# Reading a nanobody interface with Alba

The binder covers a largely helical surface of Alba, a DNA/RNA-binding protein from TACK group archaea. This surface includes a short stretch of loop and mixes hydrophobic side chains with polar and charged ones.

Target sequence: MSEEKQKKPAKEEKTSKPTQTNENIVLIGKKPIMNYVVACLTFFNSGAQKVVIKARGRAISRAVDTVELLRRAFVKDLQLKGISIGTEEVTRGEGQKTNVSTIEITVAK

Starting binder, a 115-residue nanobody: QLQLVESGGGLVQAGGSMRLSCAASRNIIFLFLGWHRQAPGKQRELVAKIAGNFPIYADSVKGRFTISRDNTKNTVYLQMNSLKVEDTAVYYCAAANADTLTEYWGQGTQVTVSS

This is the structural model for those sequences.
Amino acid sequence: MSEEKQKKPAKEEKTSKPTQTNENIVLIGKKPIMNYVVACLTFFNSGAQKVVIKARGRAISRAVDTVELLRRAFVKDLQLKGISIGTEEVTRGEGQKTNVSTIEITVAK
Amino acid sequence: QLQLVESGGGLVQAGGSMRLSCAASRNIIFLFLGWHRQAPGKQRELVAKIAGNFPIYADSVKGRFTISRDNTKNTVYLQMNSLKVEDTAVYYCAAANADTLTEYWGQGTQVTVSS
């Protein structure tokens, strides 16, 4: 097997398996919002000071829903440290490149 | 529709223990689950809630009550230890689906703690 797939294992790093950063990241997708709230709680319960919630495109509203439910229902003193919005270029399965809106919401206990 | 049915309530002496169960008619794995109670003449109040395996407790019950869930049986439990007369109330099981903003409630089970 060729090692050109280091980048593919690096893509696997997006799975947070090799989470070497001090950032605890929750990437919002199409799973139930409960899963993302639990992921945030897991990070905090393990001693994390901050959690970064990331989302793209249609998942952005779900990211806000996750943060607000986390604050309202589970972590009453949750601090909103910042919100970053931006654009990311993504490659579709057909090799097409498109721009999608992004959000990063940083919260702390 | 999700139906919730509480059981396990009744009369217990102060200092005693009791376990409440709440059977759900459908899969609960992706739901927020909890127990609330309403004493005579009081507003309904949160007792405990659980997201995944992360519980949150009202201050008045911390250290005495334990919420847990068994997803394979679609059941949520409230273990109540060191019961006090002020724990006397109707206890309601609740579930919430954050994606549809829907809440579900049981009919309640009476817990009476005698001195």

Numbering runs sequentially along each chain and follows no antibody scheme. All structures, and all judgements of whether binding rises, falls or holds, are computed rather than measured. Each candidate is made from, and compared with, the best design so far, called the incumbent.

## F30→N + F32→L

In the binder's CDR1, F30 rests against target P32 and N35, while F32 meets target M34, V37, L69 and F74. True or false: this candidate is predicted to bind less tightly than the starting design?

True, so the start remains the incumbent. No reliable bound arrangement emerges. Removing two aromatic rings may cost hydrophobic contact, but their effects cannot be separated.

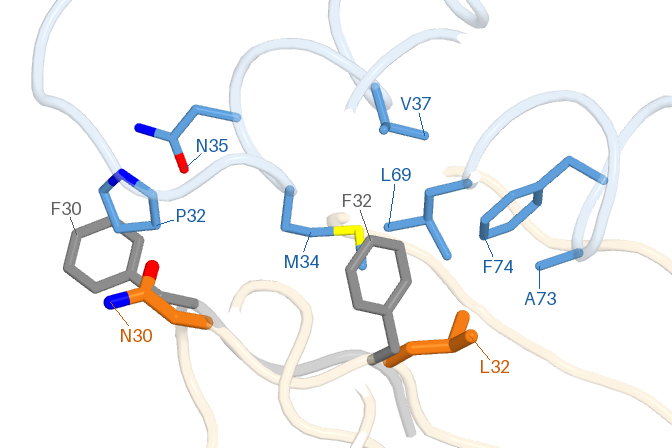
F30→N + F32→L, with old side chains gray, new ones orange, and target residues including P32, M34, N35 and F74 blue. The close-ups each come from a single predicted structure, whose polar contacts are dashed; the discussion ignores those that don't recur across predictions.

## F54→L

Binder F54, in CDR2, lies across target V38, L41, T42 and N45. How does leucine here alter the modelled interaction?

It diminishes it, and F54 stays. The candidate cannot be placed with confidence. Leucine is also hydrophobic, but probably covers this stretch of helix less well than a broad ring.

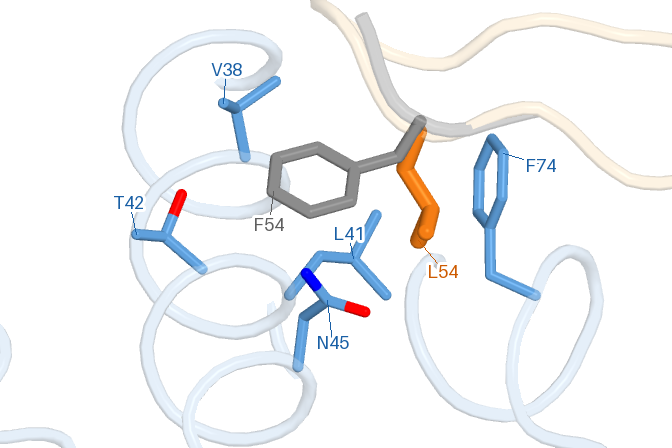
F54→L laid onto the earlier design's pose, beside target V38, L41, T42 and N45.

## L101→R

Binder L101, in CDR3, has no consistent contact with the target. Is arginine here expected to be affinity-enhancing, affinity-reducing or affinity-neutral?

Affinity-enhancing, by prediction, and this candidate becomes the incumbent. R101 only grazes target D65, so the gain may reflect attraction between opposite charges more than packing.

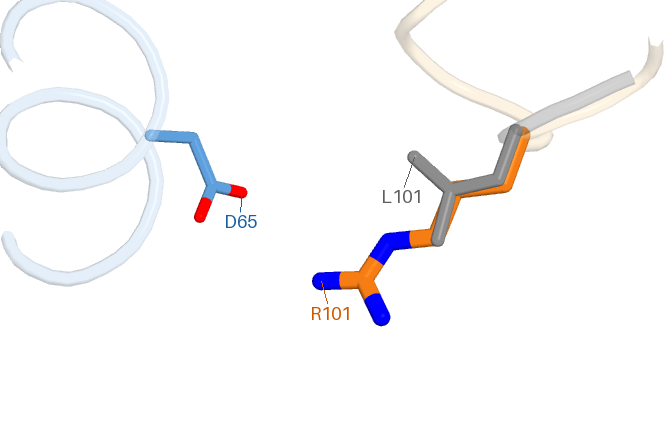
L101→R beside target D65.

## F32→L + I56→L

Binder F32 contacts target M34, V37, L69 and F74, and binder I56, in CDR2, also leans on F74. Does the pair of leucines strengthen binding?

Yes, predicted binding strengthens, and both are carried forward. Each leucine contacts target F74. Relative to the previous incumbent, binder A51 gains contact with target M34 while binder F30 loses it. The binder may settle more comfortably around F74, though neither substitution can claim the credit alone.

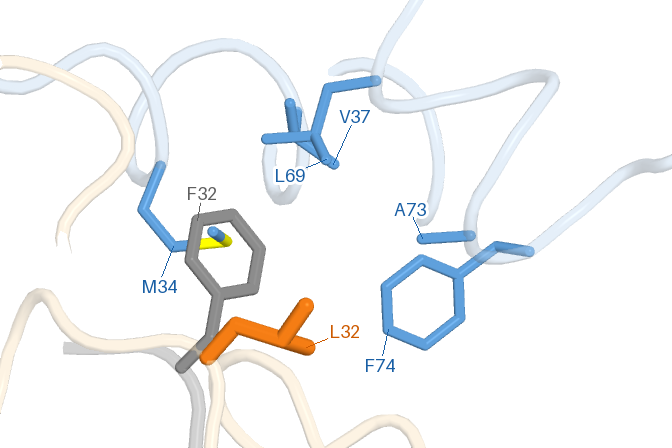
F32→L among target M34, V37, L69, A73 and F74.

## L56→F

Binder L56 sits against target F74. Would you expect phenylalanine here to improve or spoil binding?

It spoils computed binding, so L56 stays. F56 finds no lasting target contact, and binder A51 loses target M34. The ring may fit poorly where the smaller leucine and isoleucine both reach F74.

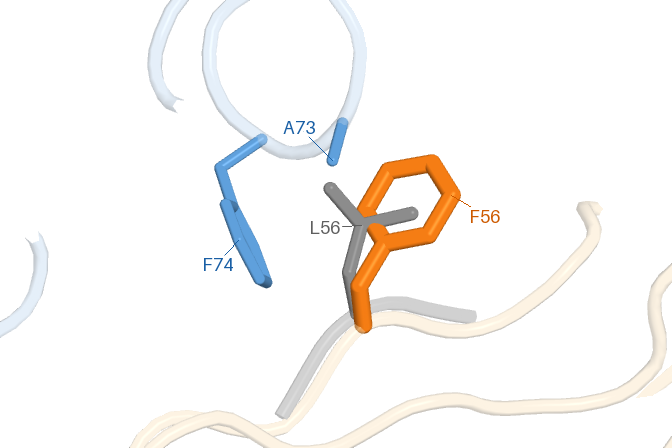
L56→F near target A73 and F74.

## K49→N

Binder K49, in CDR2, lies against target A73 and hydrogen-bonds to its backbone. Any binding penalty from asparagine?

None is predicted, and no bonus either, so the incumbent keeps K49. N49 preserves the hydrogen bond and contacts target F74, while binder L32 picks up A73. This suggests that donating a hydrogen bond matters more here than carrying a positive charge.

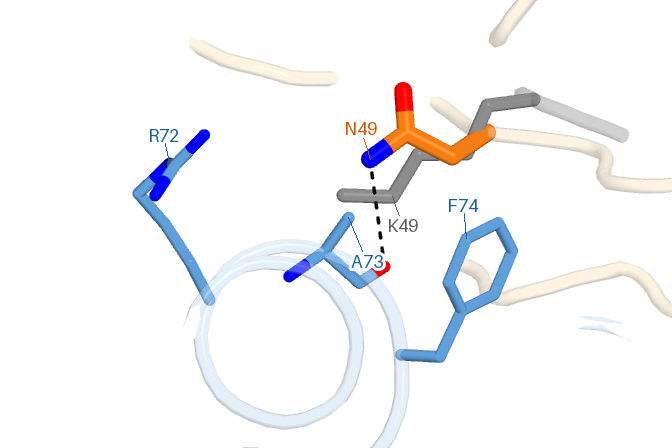
K49→N beside target R72, A73 and F74.

## L32→T

Binder L32 contacts target F74. True or false: the threonine candidate is predicted to bind less tightly than the incumbent?

True, and by a wide margin, so L32 stays. No dependable complex is obtained. Threonine is shorter, more polar and branched close to the backbone, all plausible handicaps against a hydrophobic patch.

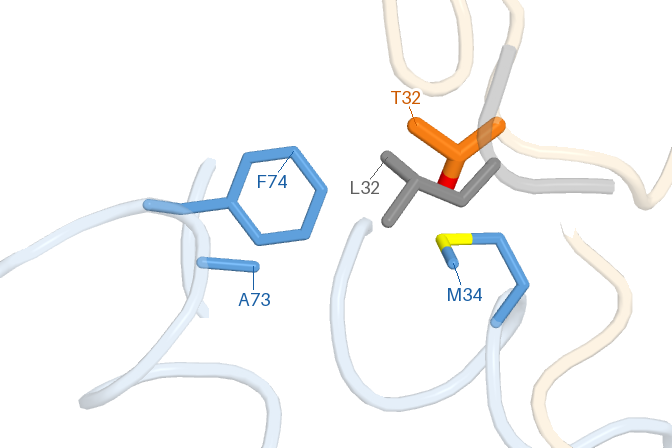
L32→T near target M34, A73 and F74.

## A96→Y

Binder A96, in CDR3, makes no sustained target contact. How does tyrosine alter the interaction?

The modelled interaction is enhanced, and Y96 joins the incumbent. It reaches target L69, while binder L32 gains contact with target M34. The ring probably covers hydrophobic surface that alanine is too short to reach.

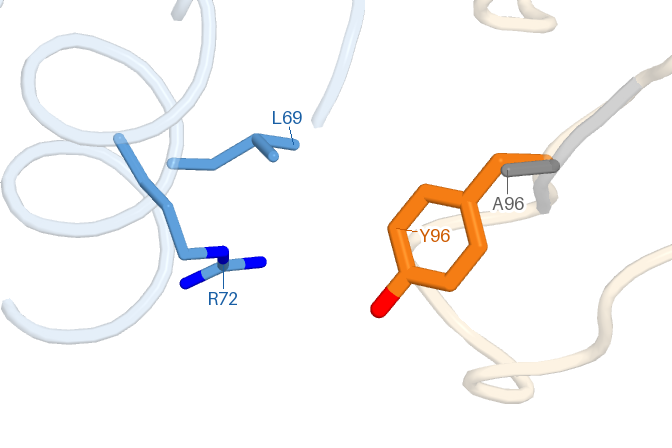
A96→Y beside target L69 and R72.

## L32→V

Binder L32 now touches both M34 and F74 on the target. Does valine count as affinity-enhancing, affinity-reducing or affinity-neutral?

Strongly affinity-reducing in the prediction, and the incumbent stands. V32 keeps F74 but loses M34, although binder K49 gains contact with F74. Valine is nonpolar yet shaped like threonine, so their shared outcome suggests that this position needs reach as well as hydrophobicity.

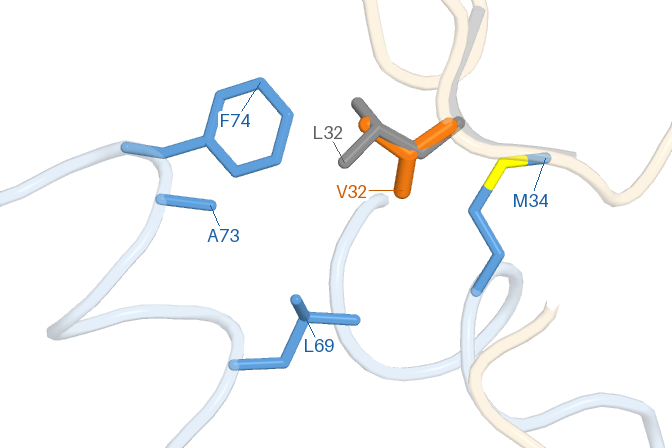
L32→V among target M34, L69, A73 and F74.

## D99→S

Binder D99, in CDR3, nestles against target P32 and I33, hydrogen-bonds to the I33 backbone and forms a salt bridge with target R62. Does serine strengthen binding?

No, predicted binding becomes much weaker, and D99 stays. S99 retains only the hydrogen bond. The small, neutral side chain gives up both the salt bridge and the packing, which likely explains the drop.

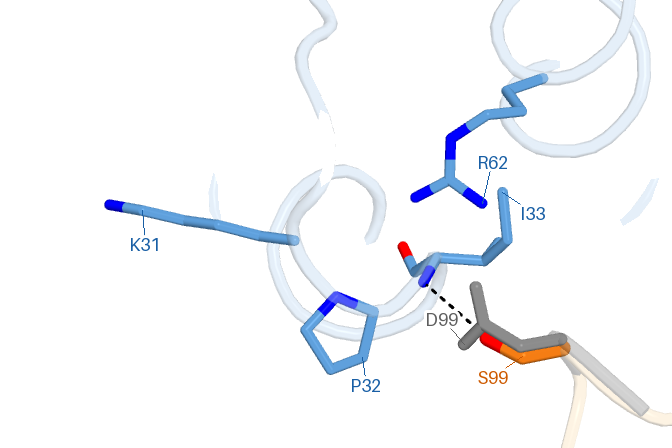
D99→S near target K31, P32, I33 and R62.

## L32→W + K49→V

Binder L32 contacts target M34 and F74, while binder K49 touches target A73 and hydrogen-bonds to its backbone. Is this pair of substitutions likely to improve or spoil binding?

It spoils computed binding badly, and neither is kept. The binder's placement is uncertain. Tryptophan may crowd the patch, and valine's side chain cannot donate a hydrogen bond. Either or both could be responsible.

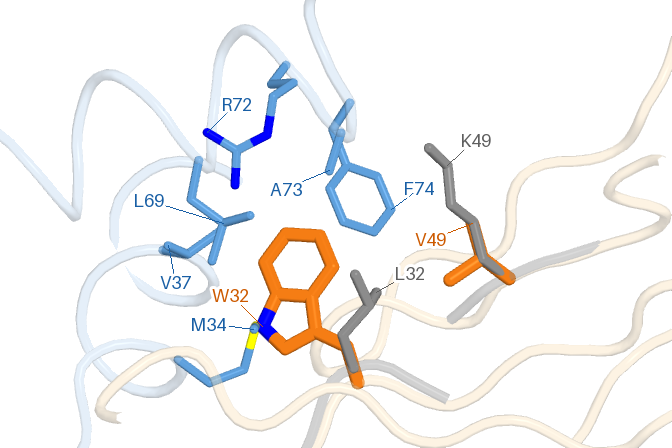
L32→W + K49→V laid onto the earlier design's pose, near target M34, L69, A73 and F74.

## R101→K

In the current incumbent, binder R101 forms a salt bridge with target D65. Any binding penalty from lysine?

The prediction shows neither penalty nor bonus, and R101 is retained. K101 makes the same salt bridge, although binder L32 and A51 both lose target M34. Either positive side chain appears to serve, and losing M34 contact is evidently not always costly.

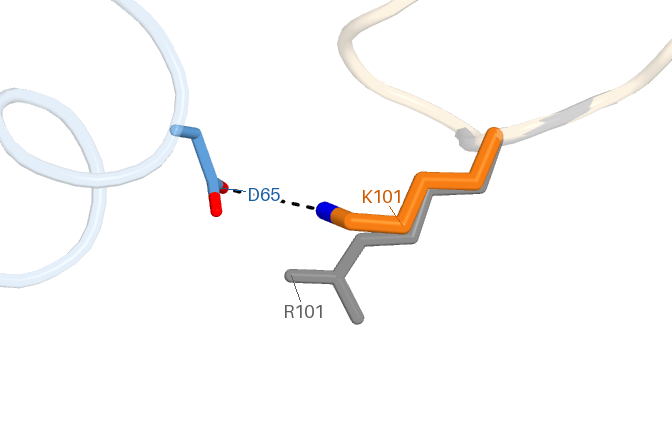
R101→K beside target D65.

## K49→I

Binder K49 still rests on target A73 and hydrogen-bonds to its backbone. True or false: the isoleucine candidate is expected to bind less tightly than the incumbent?

True, far less tightly in the model, so K49 stays. I49 contacts target F74 but makes no hydrogen bond. Asparagine also touches F74, yet keeps the bond and is tolerated, which points to the missing bond as the likely cause.

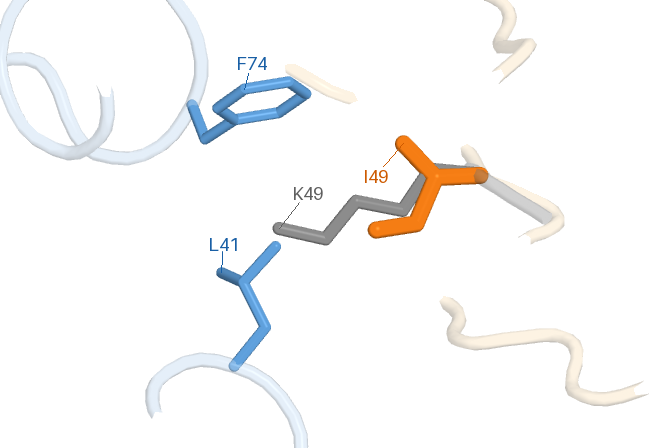
K49→I near target L41 and F74, with the old binder laid onto the new pose.

## Y96→W

Binder Y96 lies against target L69. What does tryptophan do to the interaction?

The computed interaction is diminished, and Y96 remains. W96 only brushes L69, and binder L32 loses target M34. The bulkier double ring seems unable to settle where tyrosine does.

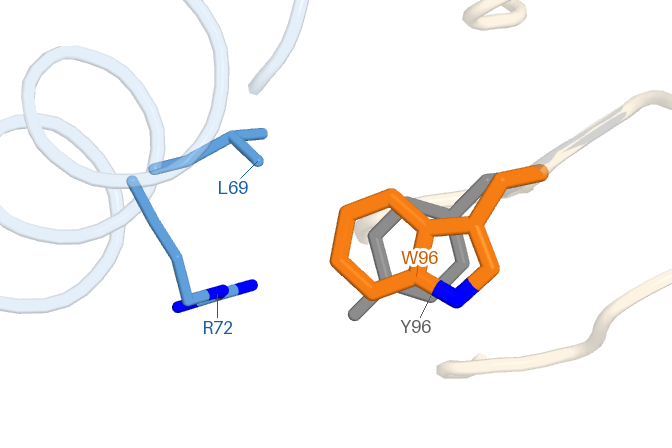
Y96→W beside target L69 and R72.

## A98→K + D99→F

Binder A98, in CDR3, touches target I33. Its neighbour D99 contacts target P32 and I33, hydrogen-bonds to the I33 backbone and pairs with target R62. Is this combination affinity-enhancing, affinity-reducing or affinity-neutral?

It is predicted to be sharply affinity-reducing, and the incumbent is unchanged. No trustworthy binding geometry emerges. Phenylalanine cannot reproduce aspartate's polar bonds, and lysine may be repelled by R62, but the share of each is unknown.

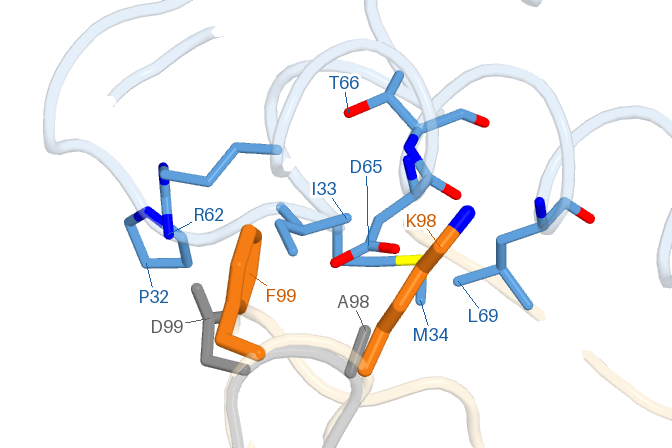
A98→K + D99→F laid onto the earlier design's pose, near target P32, I33, R62 and D65.

## A51→W + F54→S

In the binder's CDR2, A51 tucks against target M34 and F74, and F54 spans target V38, L41, T42 and N45. Do these substitutions strengthen binding?

No, modelled binding is far weaker, and both are set aside. The bound position cannot be established confidently. Tryptophan may overfill alanine's space, while serine may leave the helix uncovered. This candidate does not distinguish the two effects.

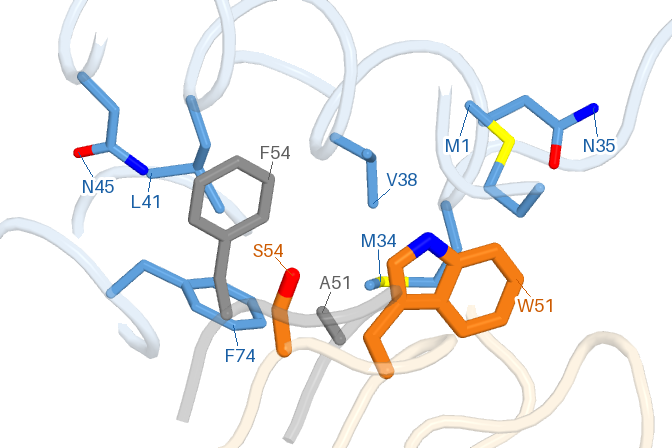
A51→W + F54→S with target residues including M34, V38, L41, N45 and F74.

## The final design and what Alba wants

The best design overall is the incumbent established by A96→Y. It carries F32→L + I56→L + A96→Y + L101→R and is predicted to bind far better than the start, with a confidently modelled interface.

Final sequence: QLQLVESGGGLVQAGGSMRLSCAASRNIIFLLLGWHRQAPGKQRELVAKIAGNFPLYADSVKGRFTISRDNTKNTVYLQMNSLKVEDTAVYYCAAYNADTRTEYWGQGTQVTVSS

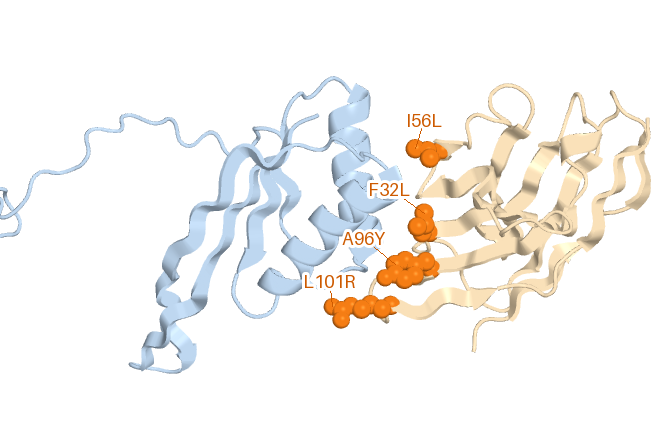
The whole final complex, with the target pale blue, the binder pale orange and side chains that differ from the start as orange spheres.

The predictions favor closely fitted hydrophobic side chains around target M34 and F74, supplied by binder L32, A51 and L56. Aromatic binder residues extend this contact: F30 on target P32 and N35, F54 along the helix from V38 to N45, and Y96 on L69. Binder A98 adds a small side chain against target I33. The case for F30, A51 and A98 is less direct, since each is changed only alongside another residue.

They also favor specific polar partners: a hydrogen-bond donor, lysine or asparagine, at binder position 49 for the target A73 backbone; aspartate at 99 for target R62 and the I33 backbone; and arginine or lysine at 101 for target D65.

For predicted affinity, the main things to avoid in the binder are short, branched side chains at 32, a nonpolar residue at 49 and loss of the aspartate at 99. Trading the ring at 54 for leucine is also disfavored, as is adding bulk with phenylalanine at 56 or tryptophan at 96.